# Designing a nanobody against a DUF192 domain protein

The target is a DUF192 domain-containing protein from Bacillota, possibly a single domain of it. The binding site combines strands and loops, with hydrophobic side chains lying among charged ones.

Target sequence: MKAVNRSKNTVLAERLILAATFRERLVGLIGTDRLERGSGLLLIPCRAVHTYFMRYAIDAVYLDGSGRVVKVIDTMLPYTFGPVVKEARAVLELPAGTCRGTSTEEGDLFEFVQEVGI

The starting binder is a 122-residue nanobody (VHH): QVQLVESGGGSVQAGGSLRLSCAASGSVSSIKRVGWYRQAPGKQRELVAAIFKAGFRIYADFVKGRFTISRDNAKNTVYLQMNSLKPEDTAVYYCKASLTYSWTGDESDNYWGQGTQVTVSS

Numbering runs sequentially along each chain, without an antibody scheme. All structures and changes in binding are computed, and none is confirmed by measurement.

At the start, the binder's CDR2 meets a hydrophobic patch that includes target L18, I44, L63 and F112. CDR3 reaches target M1, L18, I44 and P45, while the framework lies along target Q114 to V116. Each trial mutates the incumbent, the best binder so far, and is judged against it.

## CDR2 and the hydrophobic patch

Trial 1. The F52N substitution is predicted to reduce affinity for the target sharply. In the incumbent, this CDR2 phenylalanine rests against target L18 and I44, but the variant cannot be placed reliably on the target. A small polar amide is probably a poor partner for those aliphatic side chains.

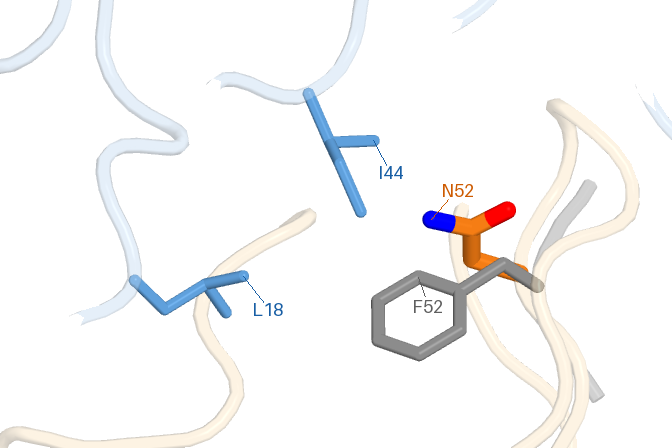
F52N beside target L18 and I44, with the old side chain gray, the new one orange and target residues blue. These views use one predicted model apiece and draw its polar contacts as dashes; a bond that most other predictions lack is treated as absent in the text.

Trial 2. One would expect the F56Y+R57L+Y101M variant to bind much more weakly than the incumbent. Binder F56 nestles among target I44, L63, G67, R89, A90 and F112, while R57 grazes target F112 and CDR3's Y101 covers target I44 and P45. No dependable complex emerges. Burying a hydroxyl at 56 or losing the ring at 101 could be costly, but the effects cannot be separated.

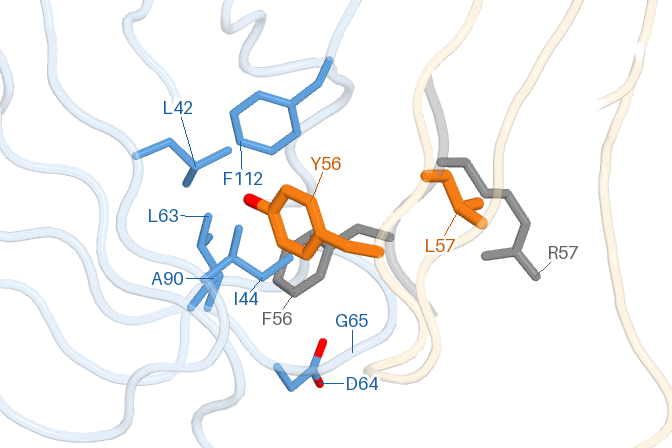
F56Y+R57L near target I44, L63, A90 and F112.

Trial 3. The thing to know about Y59R is that it leaves the predicted interaction about as strong as before. Like tyrosine, arginine at this CDR2 position touches target E111 and keeps the backbone hydrogen bonds to target F112 and Q114. It adds contact with target V113 and a salt bridge to E111, but also approaches the positive target R6. Attraction and repulsion may cancel. The incumbent stays.

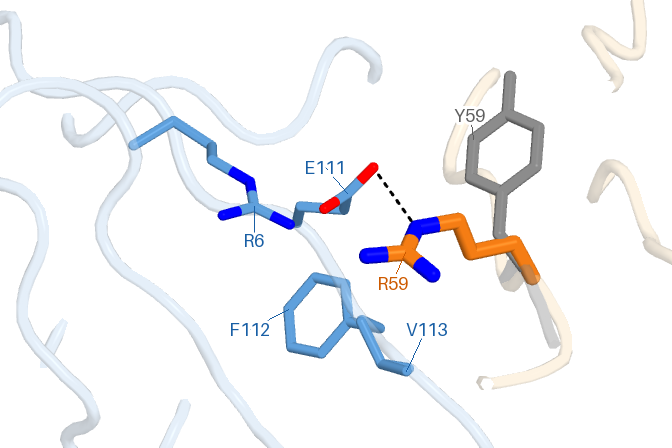
Y59R among target R6, E111, F112 and V113.

Trial 4. The I58L mutation severely compromises predicted affinity. Binder I58, in CDR2, sits against target M1 and F112, and with leucine the binding geometry becomes uncertain. The two residues are isomers, so shape is the likely issue: isoleucine branches at the β carbon and favors an extended backbone.

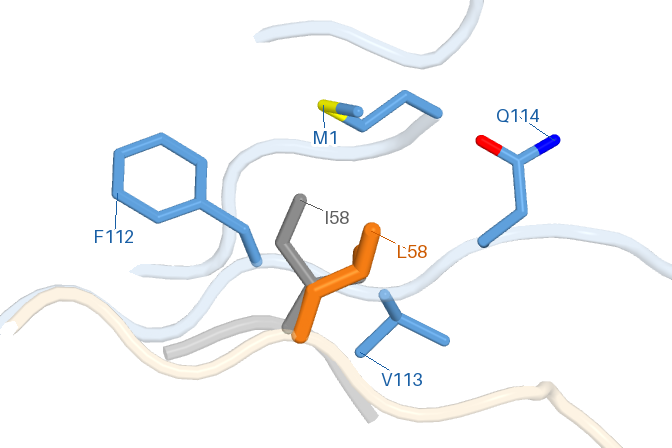
I58L beside target M1 and F112.

Trial 5. The F52I substitution greatly reduces computed affinity. The ring's contacts with target L18 and I44 give way to an unresolved binding mode. Hydrophobicity alone seems insufficient here, and branching close to the backbone may fit poorly.

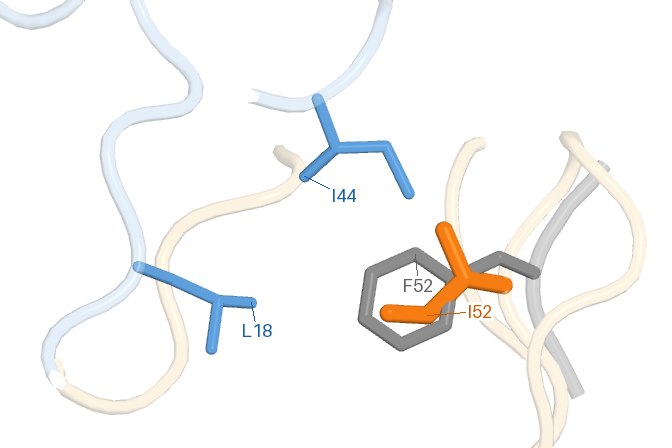
F52I beside target L18 and I44.

Trial 6. One would expect the I58M variant to bind far more weakly than the incumbent. Methionine could in principle adapt to target M1 and F112, yet no reliable complex forms in the model. Its flexible, unbranched chain may not supply isoleucine's compact shape.

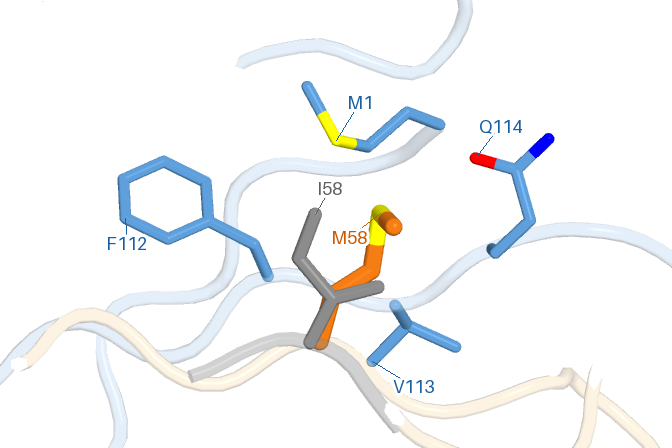
I58M near target M1, F112 and Q114.

Trial 7. The thing to know about I58F is that it greatly weakens the modelled interaction. A ring replaces the isoleucine lying against target M1 and F112, and the binder's placement is again uncertain. Together, the three replacements suggest that position 58 needs a particular shape as well as nonpolar surface.

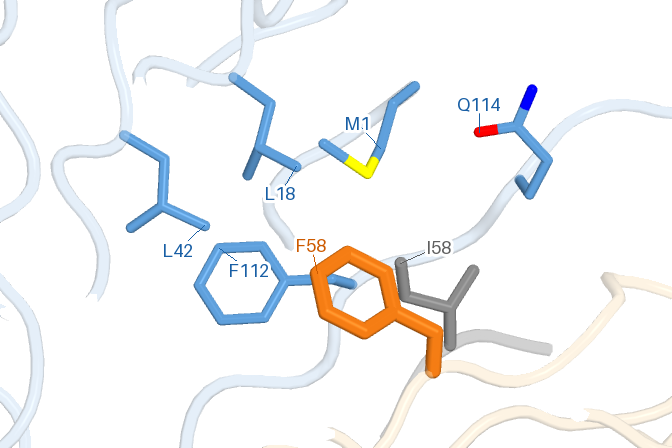
I58F near target M1, L18 and F112.

Trial 8. The G55V+Y59S+S102Y combination severely compromises predicted affinity. Before mutation, CDR2's G55 just brushes target G65, Y59 lies on target E111, and CDR3's S102 skims target A20. Afterward there is no trustworthy arrangement to inspect. Valine may strain a turn suited to glycine, but any of the three could be responsible.

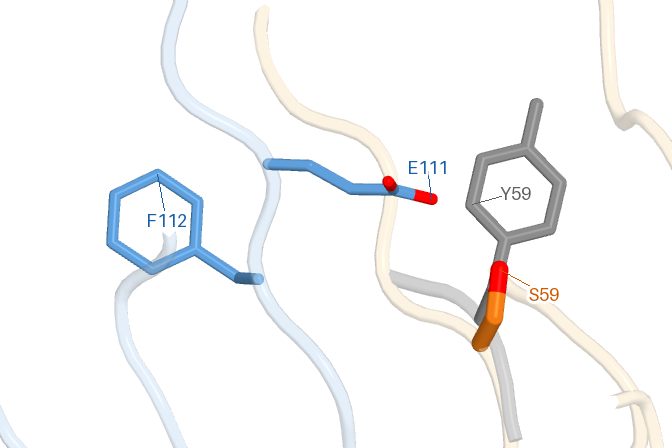
Y59S, one mutation of this trial, beside target E111 and F112.

Trial 9. The F56W+Y59T+S102L substitutions are predicted to reduce affinity steeply. They enlarge the ring beside target I44, L63 and F112, shorten the side chain on target E111, and add bulk near target A20. The variant finds no convincing position. Tryptophan may overfill the pocket, although this trial does not isolate it.

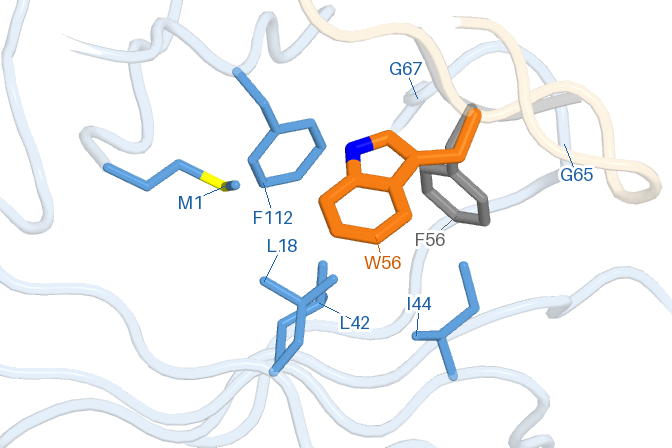
F56W near target L18, L42, I44 and F112, with the variant laid onto the earlier design's pose.

## The rim of the site and its neighboring loops

Trial 10. One would expect the A54E variant to bind more tightly than the incumbent. Alanine at this CDR2 position only grazes target G65 and R89, whereas glutamate lies against R89. The longer reach and opposite charge plausibly help, though the model shows side-chain contact without an identified salt bridge. A54E is carried forward in the new incumbent.

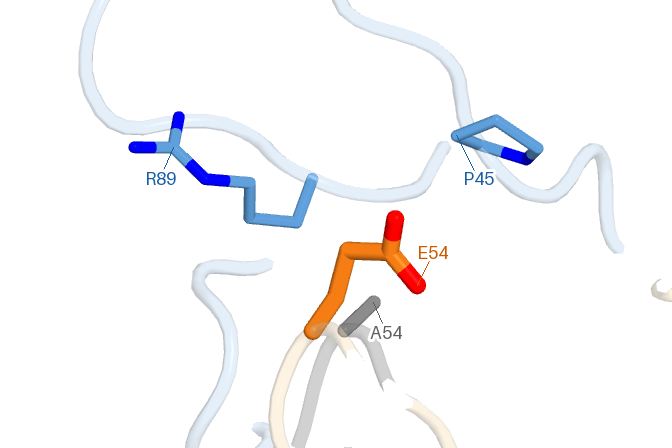
A54E beside target P45 and R89.

Trial 11. The thing to know about G105D is that it leaves predicted binding essentially alone. Neither glycine nor aspartate at this CDR3 position touches the target consistently, so the added charge apparently has no partner. The incumbent is unchanged.

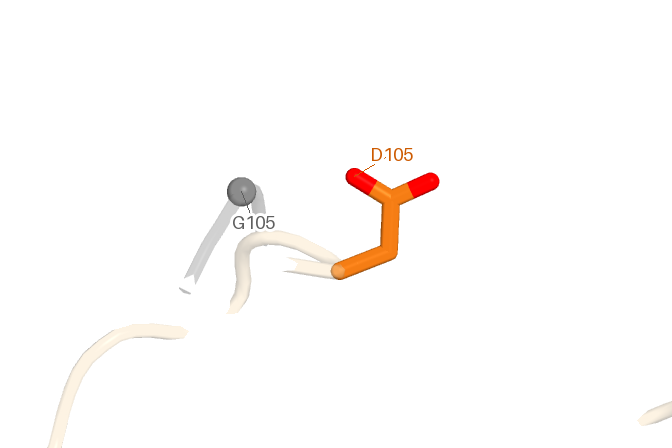
G105D, with no target residue close enough to be drawn.

Trial 12. The R57H+I58K+Y59F combination heavily compromises computed affinity. These CDR2 residues originally run past target S66, F112, M1 and E111, and the variant has no well-defined complex. Charged lysine in the nonpolar setting of I58 is a natural suspect, given the earlier single mutations there, but its share is unknown.

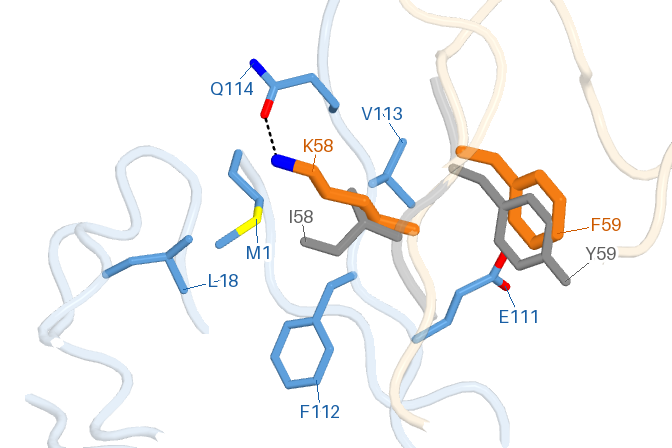
I58K+Y59F near target M1, E111, F112 and Q114.

Trial 13. The S108R substitution is predicted to be neutral with respect to affinity. This CDR3 position makes no lasting target contact with either side chain. Binder E54 picks up contact with target P45, without an evident benefit, and the mutation is not kept.

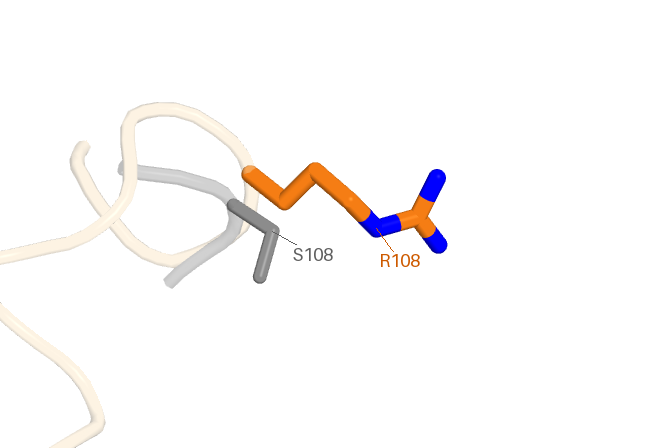
S108R, with no target residue near enough to appear.

## Where CDR2 and CDR3 meet the target

Trial 14. One would expect the F52L variant to bind about as tightly as the incumbent. Leucine gives up the ring's contact with target L18 and only brushes target I44. Binder E54 now reaches I44, while binder Y101 loses target P45.

The ring is therefore dispensable in this background. Leucine may suit because it is nonpolar, unlike asparagine, and branches farther out than isoleucine. However, those two were tried before E54 was present, which could also matter. The incumbent stays.

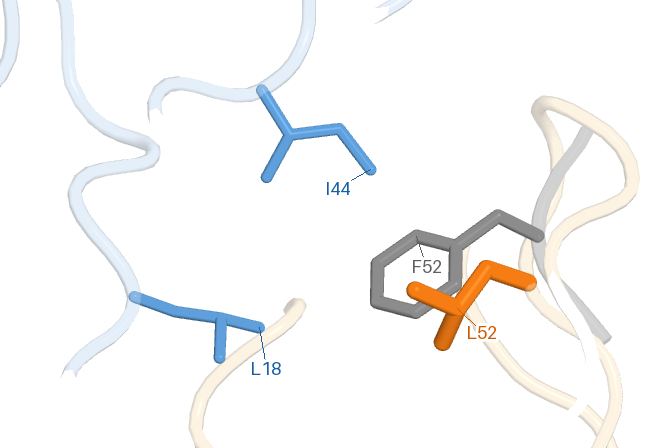
F52L beside target L18 and I44.

Trial 15. The thing to know about F52L+T100L+W103A is that it strengthens the predicted interaction. L52 again only grazes target I44, and CDR3 position 100 has no persistent target contact before or after. Alanine at 103 gives up tryptophan's contacts with target M1 and L18 and its hydrogen bond to target Q114. Elsewhere, binder E54 and Y101 gain contact with target I44, while binder I58 loses target F112.

These contacts do not readily explain the gain, though CDR3 may settle better without the bulky tryptophan. F52L alone is neutral in the predictions, so the CDR3 mutations seem to be involved, but neither is isolated. All three enter the new incumbent.

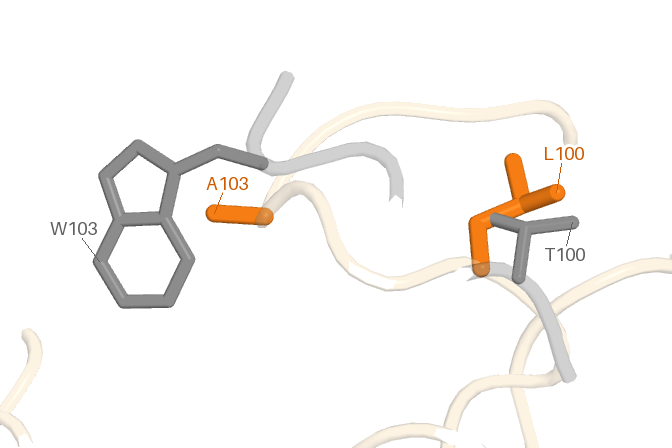
T100L+W103A, with the old binder laid onto the new pose and no target residue close enough to be drawn.

Trial 16. The R57K+I58Y+Y59E combination severely compromises predicted affinity. In the incumbent, R57 skims target S66 and F112, I58 touches target M1, and Y59 lies on target E111. The variant cannot be positioned with any certainty. Glutamate could repel E111, and tyrosine repeats the aromatic bulk tried at 58; either or both may contribute.

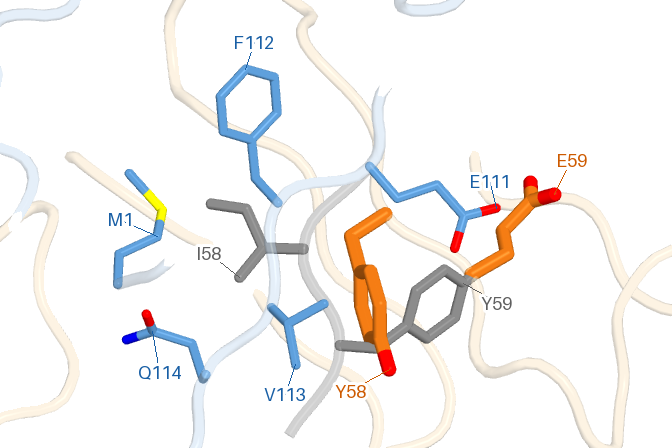
I58Y+Y59E near target M1, E111, F112 and Q114.

Trial 17. The S102T substitution is neutral with respect to computed affinity. Serine here now has no regular target contact, and threonine's extra methyl brings only a glancing touch on target L18. That is presumably too little to matter, and the incumbent stands.

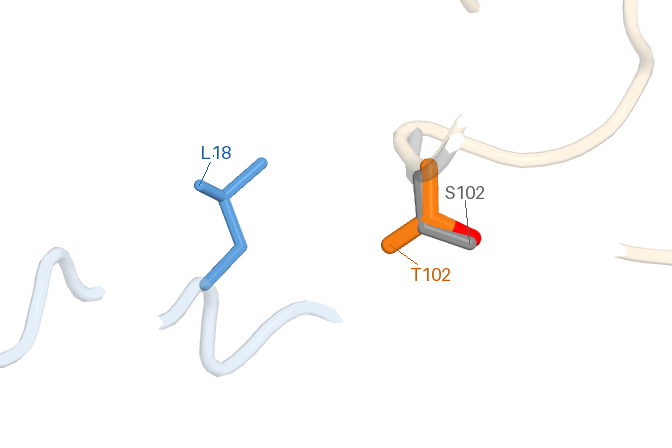
S102T beside target L18.

Trial 18. One would expect the E54N+Y59W+Y101F variant to bind far more weakly than the incumbent. It removes the negative charge beside target R89, enlarges the ring on target E111, and takes the hydroxyl from the tyrosine covering target A20, I44 and P45. No credible complex results, and the loss cannot be assigned to one mutation.

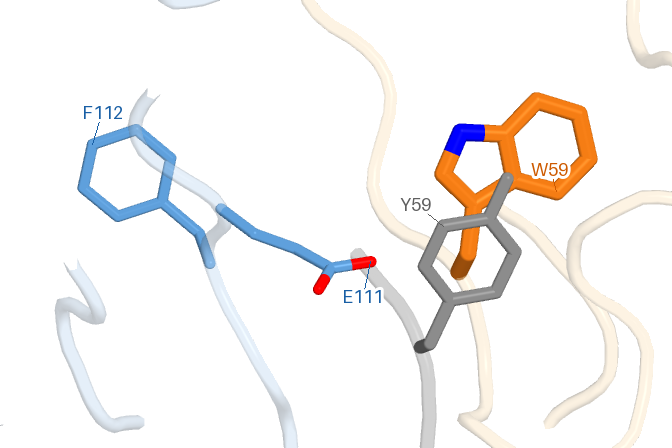
Y59W, one mutation of this trial, beside target E111 and F112.

Trial 19. The thing to know about E54M+R57F+Y59R is that it greatly weakens the modelled interaction. Methionine replaces the glutamate on target I44 and R89, a ring replaces the arginine near target S66 and F112, and arginine replaces the tyrosine on target E111. The binding mode becomes uncertain. Y59R alone is tolerated in the starting design, so suspicion leans toward the other two mutations or the combination.

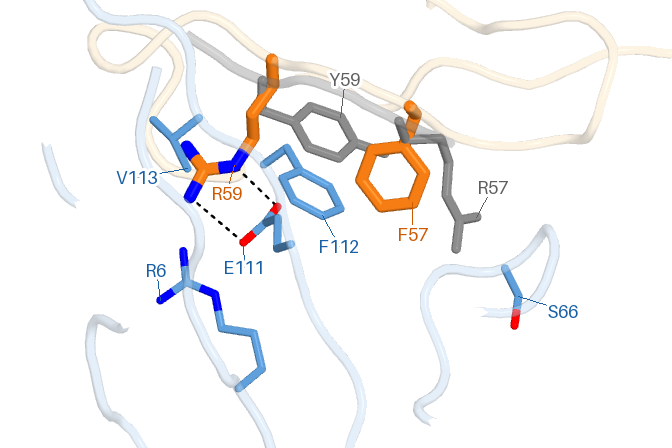
R57F+Y59R near target R6, S66, E111 and F112.

## What the target wants from a binder

The best design comes from trial 15 and carries F52L+A54E+T100L+W103A. It is predicted to bind far better than the start, with a confidently modelled interface.

Its sequence: QVQLVESGGGSVQAGGSLRLSCAASGSVSSIKRVGWYRQAPGKQRELVAAILKEGFRIYADFVKGRFTISRDNAKNTVYLQMNSLKPEDTAVYYCKASLLYSATGDESDNYWGQGTQVTVSS

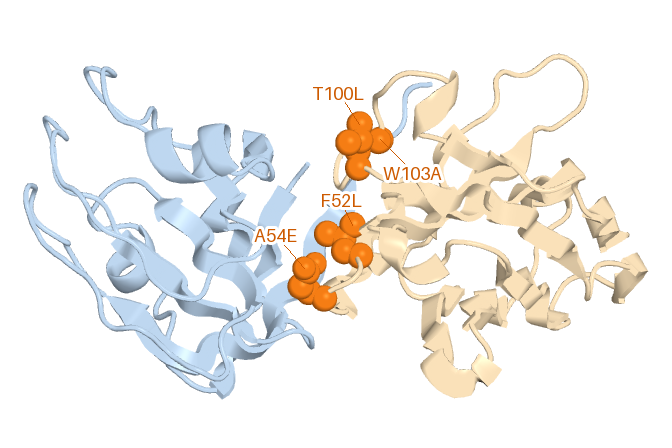
The whole final complex, with the target pale blue, the binder pale orange and side chains that differ from the start as orange spheres.

The predictions favor a binder anchored by CDR2. Binder F56 fills the pocket around target I44, L63, A90 and F112, and its backbone hydrogen-bonds to target G65. Binder Y59 and framework D61 hydrogen-bond through their backbones along target F112 to V116, supported by framework E46, L47 and F62. In CDR3, Y101 covers target A20, I44 and P45. Keeping F56 and Y101 is prudent, although neither is mutated alone.

The clearest predicted preferences are β-branched isoleucine at binder position 58 and glutamate at 54, facing target R89. Position 52 accepts phenylalanine or, with E54 present, leucine. Position 59 accepts tyrosine or arginine, both retaining the backbone bonds. Leucine at 100 and alanine at 103 are favored as a set with L52.

The predictions argue against leucine, methionine or phenylalanine at 58, against asparagine or isoleucine at 52, and against rewriting several CDR2 positions at once. The charges tried at 105 and 108, away from the target, bring no predicted gain.